Q: A phenylalanine flanked by methionines sits on the strands of our target, an Amphi-Trp domain-containing protein. How does a nanobody fit against that patch?

The target is: MKEMAEESFIREGKGKLKVTIEGNDDKLETTINGSLKSVEEVAEMLGVNVENGRIEAVVDGVKVRMERGRLEMEFENGDRMTIERA

The starting nanobody is: DVQLVESGGGLVQPGGSLRLSCAASGFTISTYDMSWFRQAPGKEREFIGAIYTRLDLTYYADSEKGRFTISRDNSKNTLYLQMNSLRPEDTAVYYCAAGRFGPIRGPSDVKYWGQGTLVTVSS

Here is the predicted structure of the unmutated complex.
């Protein structure tokens, strides 16, 4: 069995993504290189459906919303992580 | 039982480089978010950077811009911190950390702490 790499939602290459991690009283913003994988690819990785070109689902207690170029996750502790084209 | 053991600390001259290791046992690091923190004498524990595992995303505090690199080797169950261009103000005890409560950016996000390894940057 070949090693199945832990699948990243980020594709290496050109482009820049803004990553925002936000809580009640604090915020971390940073930039990374690359682009988001397609909504369909991420849906397959998460085991969820795509409806109208979008993901809106709860996966392991995390609320996931995604559309082309933007991924948003809301965690059980109320924190949010957003990844989008910069 | 869960354990994080840091190693690789020591005395280094300004401008030098150092790689820290954090060997994990009792859990598989590829299933946890992993992070490095440091604590200088008389200061609170400071976030350096983290890997958010679900996205395989590595991010850093702004203050560490470009000098530090976090990586891991899942086959060795080990997290690394590569530190370059070291300065006297980098002198601190460095801590490995693991969490599962959401993306790590502060001590309250951490479930398991290592014992720390001392890094001293001095001529």
């Amino acid at each position: 069995m070949k090693e199945m790499a832990e699948e990243s939602f980020i594709r290496e290459g050109k482009g820049k993504l803004k990553v925002t991690i936000e809580g009640n009283d604090d915020k971390l913003e940073t930039t990374i290189n690359g682009s988001l994988k397609s909504v369909e690819e991420v849906a397959e990785m998460l085991g969820v459906n795509v409806e109208n070109g979008r993901i809106e689902a709860v996966v392991d207690g995390v609320k996931v919303r995604m559309e082309r170029g933007r991924l948003e996750m809301e965690f059980e502790n109320g924190d949010r992580m957003t990844i989008e084209r910069a | 039982d869960v354990q994080l053991v840091e190693s690789g600390g020591g005395l280094v001259q300004p401008g030098g480089s150092l790689r820290l290791s954090c060997a994990a046992s009792g859990f598989t690091i590829s299933t946890y978010d992993m992070s490095w923190f440091r604590q200088a004498p008389g200061k609170e524990r400071e976030f350096i950077g983290a890997i958010y595992t679900r996205l395989d995303l590595t991010y850093y505090a702004d203050s560490e811009k470009g000098r530090f690199t976090i990586s891991r080797d899942n086959s060795k169950n080990t997290l690394y911190l590569q530190m370059n261009s070291l300065r006297p103000e980098d002198t601190a005890v460095y801590y490995c950390a693991a969490g599962r409560f959401g993306p790590i950016r502060g001590p309250s996000d951490v479930k398991y702490w290592g014992q720390g390894t001392l890094v001293t940057v001095s001529s």

A: Its CDR2 and CDR3 loops cover the patch and reach aspartates around the rim. Every structure and outcome here comes from a computational prediction, with no experiment behind it. Numbering runs sequentially along each chain, without an antibody scheme. Each round tests a binder mutation against the current lead, initially the starting design.

Q: Binder Y59 in CDR2 rests on target I21 and L28. What does Y59I do?

A: It ranks about the same, so tyrosine stays. Isoleucine only grazes those residues, but the pose shifts and binder R54 gains backbone hydrogen bonds to target S8 and F9, which may compensate.

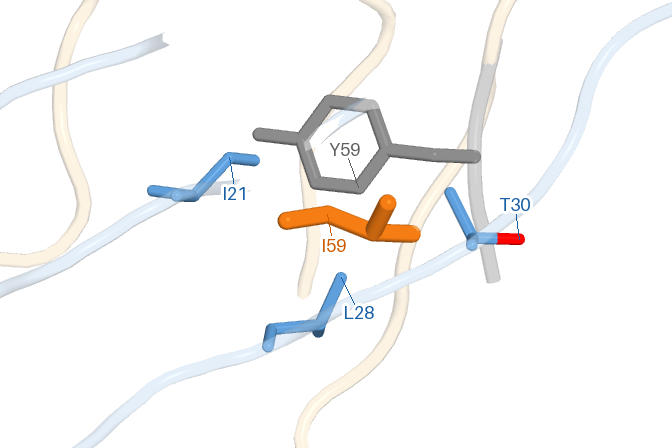
Y59I beside target I21, L28 and T30, with the old side chain gray, the new one orange and target residues blue. The close-ups each come from a single predicted structure, whose polar contacts are dashed; a bond that most other predictions lack is treated as absent in the text.

Q: Binder R105 in CDR3 lies against target I21, D26 and L28, forming salt bridges with D26 and D79. How does R105Q fare?

A: Predicted binding is weaker, and no reliable pose emerges. Glutamine is shorter and neutral yet polar, so it may replace neither the packing nor the charge pairing.

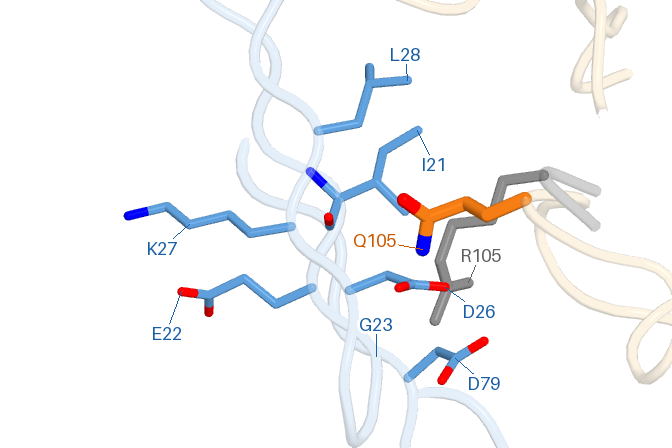
R105Q near target I21, D26, L28 and D79.

Q: Binder L55 in CDR2 touches target F9 and M73, with a backbone hydrogen bond to S8. What about L55K?

A: The calculation strongly disfavors it and cannot place the binder with confidence. Burying a charge among nonpolar side chains is probably costly.

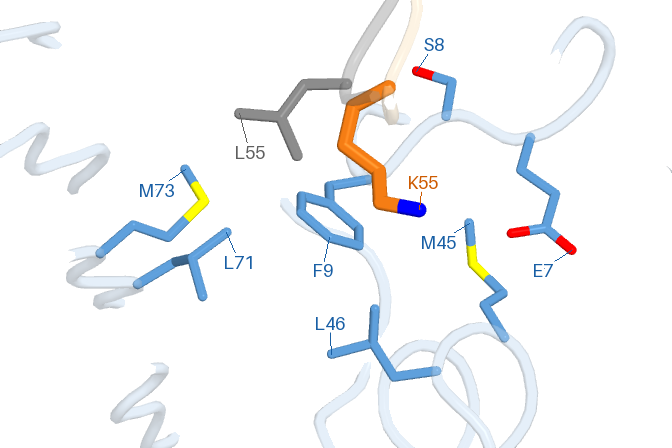
L55K near target S8, F9, L71 and M73.

Q: Suppose binder Y59, on target I21 and L28, becomes small and polar with Y59N?

A: Predicted binding is essentially unchanged, and the mutation is not kept. Asparagine still meets target L28, while a shifted pose trades contacts elsewhere, perhaps evenly.

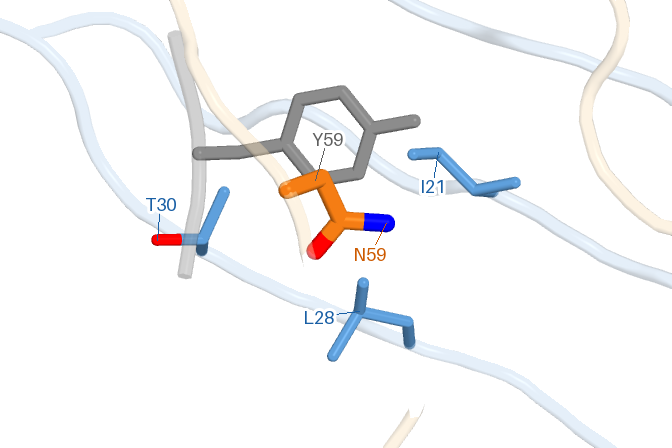
Y59N beside target I21, L28 and T30.

Q: Binder R54 in CDR2 forms a salt bridge with target D60. What follows from R54V?

A: It ranks lower, with an uncertain pose. Valine cannot pair with aspartate, and a wholly nonpolar side chain may suit this spot poorly.

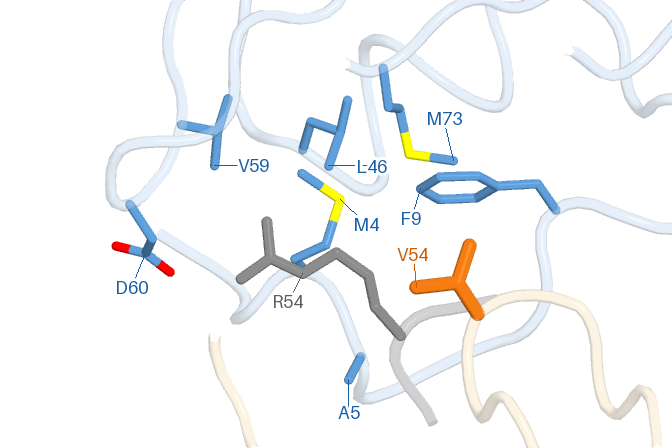
R54V near target M4, V59 and D60.

Q: L55F puts a ring where the binder's leucine meets target F9 and M73. Does that matter?

A: The ranking hardly moves, so leucine stays. Phenylalanine loses the hydrogen bond to target S8 but keeps both packing partners, suggesting that nonpolar character is what counts.

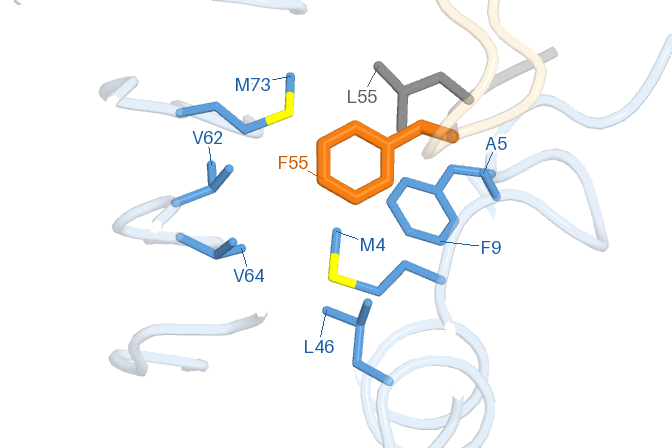
L55F near target F9, L46 and M73.

Q: And L55N, at that same contact with target F9 and M73?

A: The modelled interaction gets much weaker, leaving no dependable pose. Asparagine is close to leucine in size, so its polarity is the likely problem.

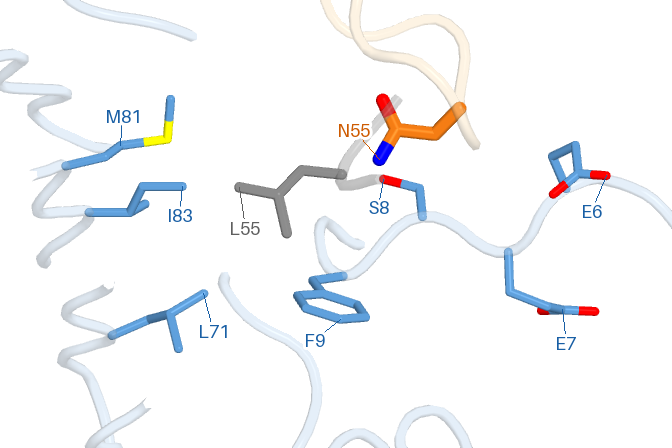
L55N laid onto the earlier design's pose, near target S8, F9 and L71.

Q: What if R54T replaces the arginine paired with target D60?

A: It ranks level with the current lead, which stands. Threonine settles against target M4, so the salt bridge appears dispensable. Its hydroxyl may explain why it fares better than the similarly shaped valine.

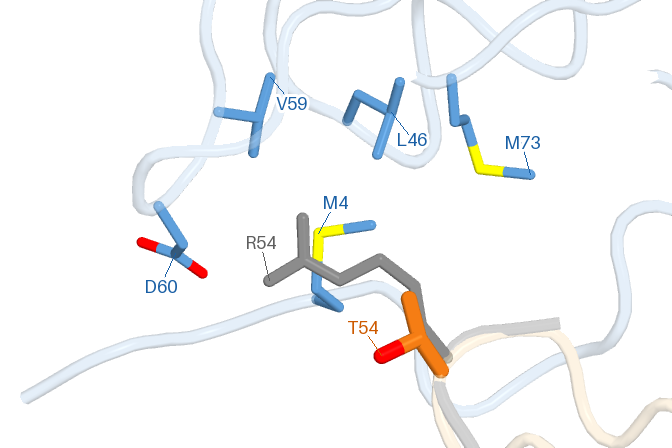
R54T near target M4, V59 and D60.

Q: R105M removes the charge facing target D26 and D79, beside I21 and L28. What happens?

A: Predicted binding holds about steady, and arginine stays. Methionine lies along target I21 and D26 without salt bridges. A long, flexible nonpolar chain can apparently make up for the lost charge, as glutamine cannot.

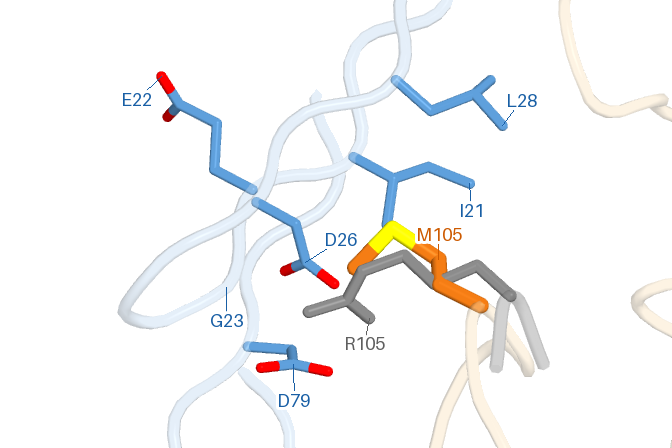
R105M near target I21, D26, L28 and D79.

Q: Binder Y52 in CDR2 sits on target F75 and M81. How does Y52R rank?

A: Far lower, and its placement is unresolved. Trading an aromatic ring for a charged group probably spoils the fit to this oily patch.

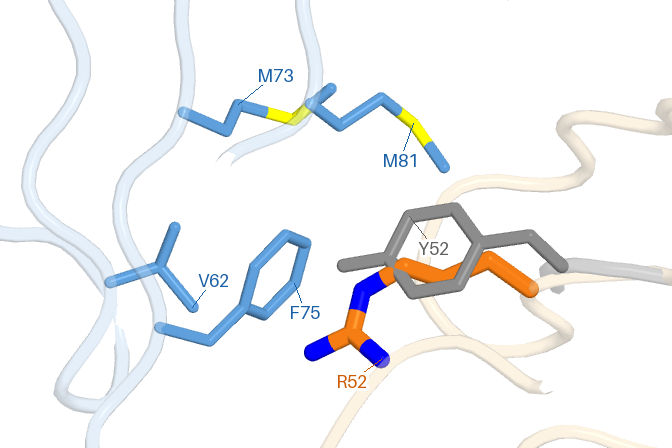
Y52R near target M73, F75 and M81.

Q: Binder G102 in CDR3 only brushes target F75. What does G102H bring?

A: It is predicted to bind much more tightly and becomes the current lead. Histidine fits against target F75 and N77, plausibly filling space that glycine leaves empty. That seems to outweigh losing the backbone hydrogen bond from binder F101 to target N77.

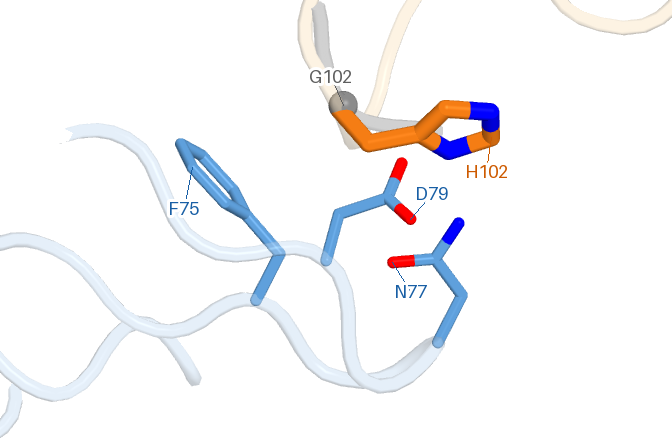
G102H beside target F75, N77 and D79.

Q: With G102H carried forward, binder L55 contacts target F9, L71 and M73, and its backbone hydrogen-bonds to that of F9. What about L55Y?

A: Predicted binding is much weaker. Tyrosine touches target F9, L46 and M73 but loses L71 and the backbone bond. Since phenylalanine is tolerated in the starting design, the hydroxyl may be the liability, though the backgrounds differ.

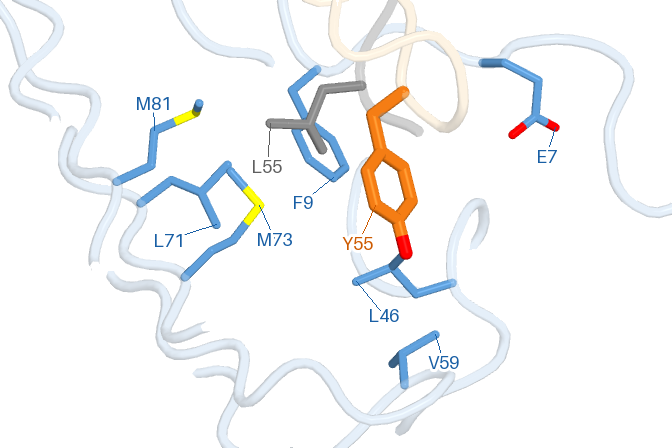
L55Y near target F9, L46, L71 and M73.

Q: Binder R105 now leans on target I21 and L28 while pairing with D26 and D79. How does R105H compare?

A: It is heavily disfavored by the calculation. Histidine hydrogen-bonds to target D26 and touches L28, but loses I21 and the salt bridges, perhaps for lack of reach. The pose also shifts, taking binder Y52 off target M73, F75 and M81.

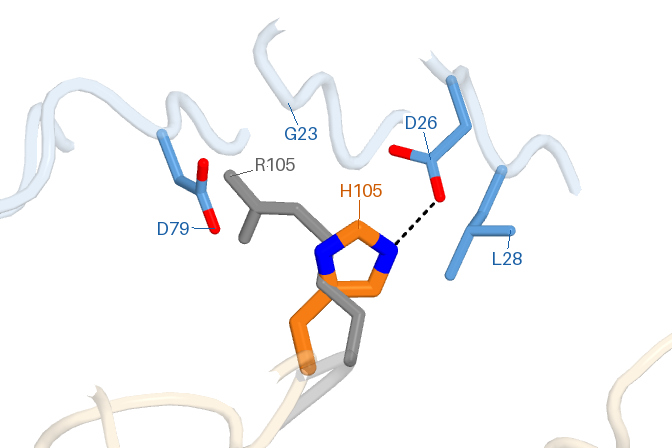
R105H near target D26, L28 and D79, with the old binder laid onto the new pose.

Q: Binder L57 in CDR2 meets target I10 and M81. Does its isomer, in L57I, behave any differently?

A: It ranks far lower. Isoleucine contacts target V19 and I32 instead. Branching closer to the backbone may steer it away from target M81, although these contacts do not fully explain so large an effect.

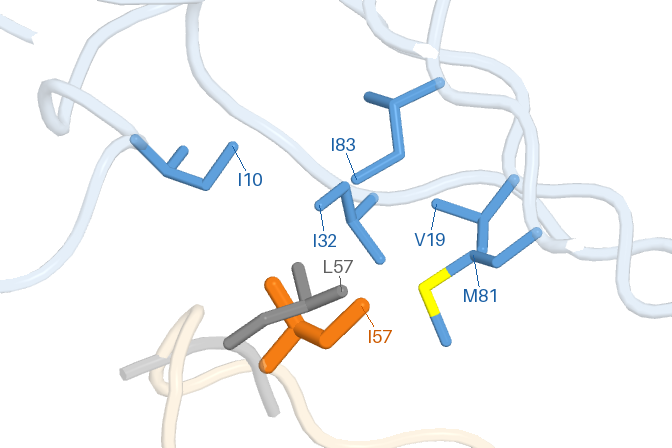
L57I among target I10, V19, I32 and M81.

Q: R105A trims the side chain spanning target I21, L28, D26 and D79. What is the result?

A: The variant is predicted to bind far more weakly. Alanine scarcely reaches target D26 and L28, and binder Y52 again leaves its patch as the pose moves. A long side chain here may help hold the whole binder in position.

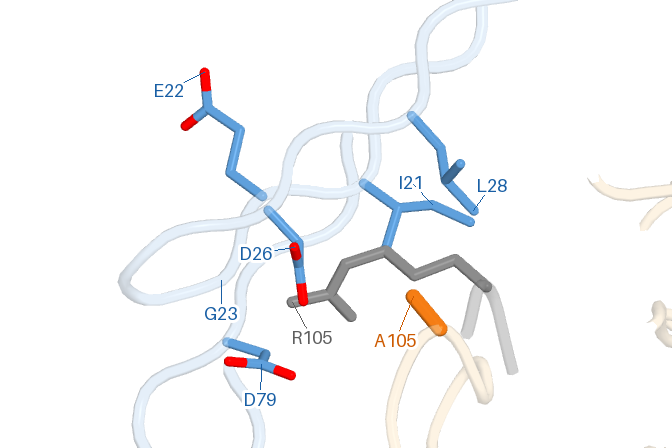
R105A near target I21, D26, L28 and D79.

Q: Binder Y59 still rests on target I21 and L28. How does the round with Y59V go?

A: The modelled interaction gets much weaker. Valine finds no lasting contact, and a shifted pose separates binder Y52 from target M73 and F75. Valine may be too short, or this lead may tolerate rearrangement less well than the starting design, which accepts isoleucine and asparagine.

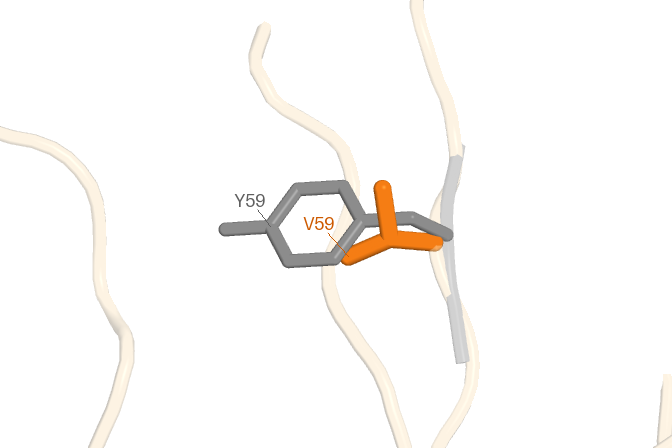
Y59V with the old binder laid onto the new pose and no target residue close enough to draw.

Q: Binder D56 in CDR2 touches target S8, makes a backbone hydrogen bond to it, and sits near the like-charged E6. What does D56H do?

A: It ranks lower. Histidine lies against target E7 and S8, but the hydrogen bond disappears. That loss may outweigh any relief from charge repulsion.

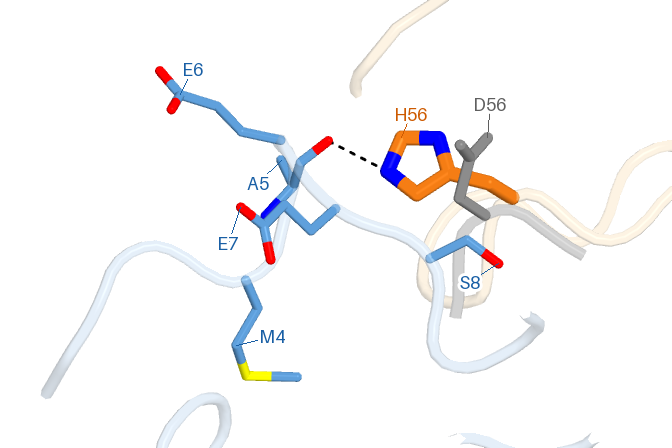
D56H beside target E6, E7 and S8.

Q: Binder G106 in CDR3 has no consistent contact with the target. What about G106R?

A: Predicted binding is stronger, so it joins G102H in the current lead. The new arginine forms salt bridges with target D26 and D79 alongside binder R105, probably complementing this acidic edge more fully. Binder L57 also gains contact with target I32.

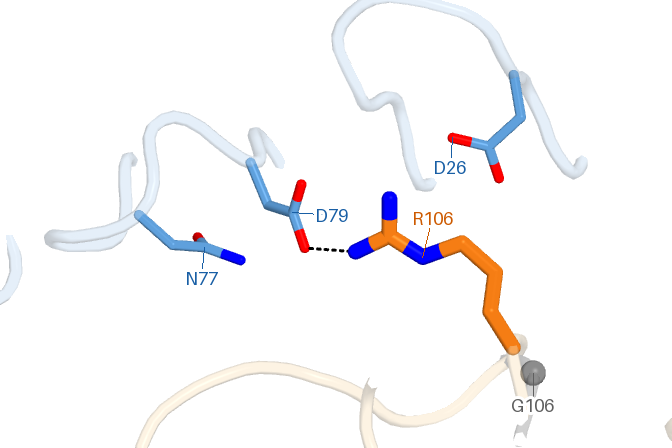
G106R near target D26, N77 and D79.

Q: Binder L57 now nestles among target V19, I32 and M81. How does L57W fare?

A: The calculation disfavors it by a wide margin. Tryptophan spreads over target V19, I21, L28, T30 and I32 but loses M81. Binder Y52 also loses target M73, and binder L55 loses target L71, so the bulky ring probably disturbs its neighbors' fit.

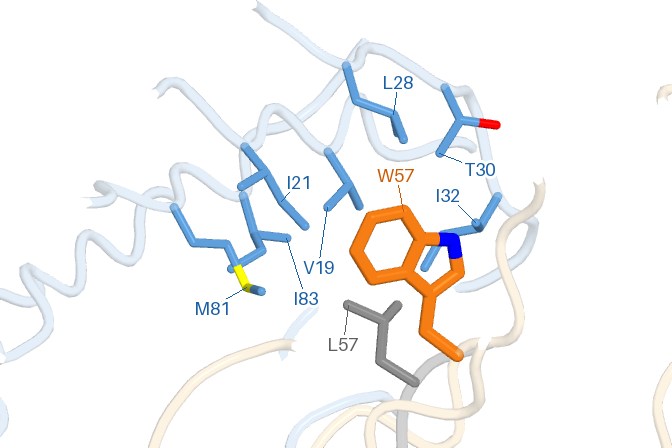
L57W among target V19, I21, L28, T30, I32 and M81.

Q: Which design ranks highest overall?

A: The one carrying G102H and G106R, which ranks far above the start and has a confidently predicted interface.

Its sequence is: DVQLVESGGGLVQPGGSLRLSCAASGFTISTYDMSWFRQAPGKEREFIGAIYTRLDLTYYADSEKGRFTISRDNSKNTLYLQMNSLRPEDTAVYYCAAGRFHPIRRPSDVKYWGQGTLVTVSS

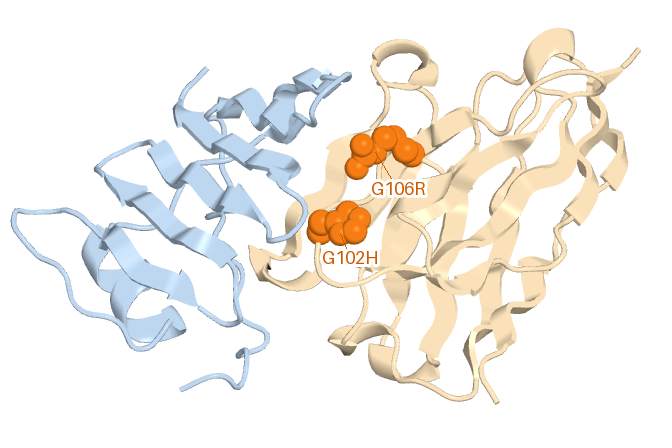
The final complex, with the target pale blue, the binder pale orange, and the G102H and G106R side chains as orange spheres.

Q: What does this target want from a binder?

A: The predictions favor closely fitted cover for its nonpolar strands. Binder Y52 supplies a ring over target M73, F75 and M81, while binder H102 and P103 add packing around target F75. Binder position 55 suits leucine or phenylalanine, and position 57 prefers leucine to either isoleucine or tryptophan.

At the acidic edge formed by target D26 and D79, they favor arginine at binder position 106 and a long side chain at 105, where methionine matches arginine in the starting design. Binder D56 and Y59 are worth keeping, while position 54 accepts arginine or threonine.

The modelled results argue against charge at binder position 52, polar groups at 55, valine at 54 or 59, and shorter side chains at 105. Extra contacts seem to help only when they leave the central packing intact.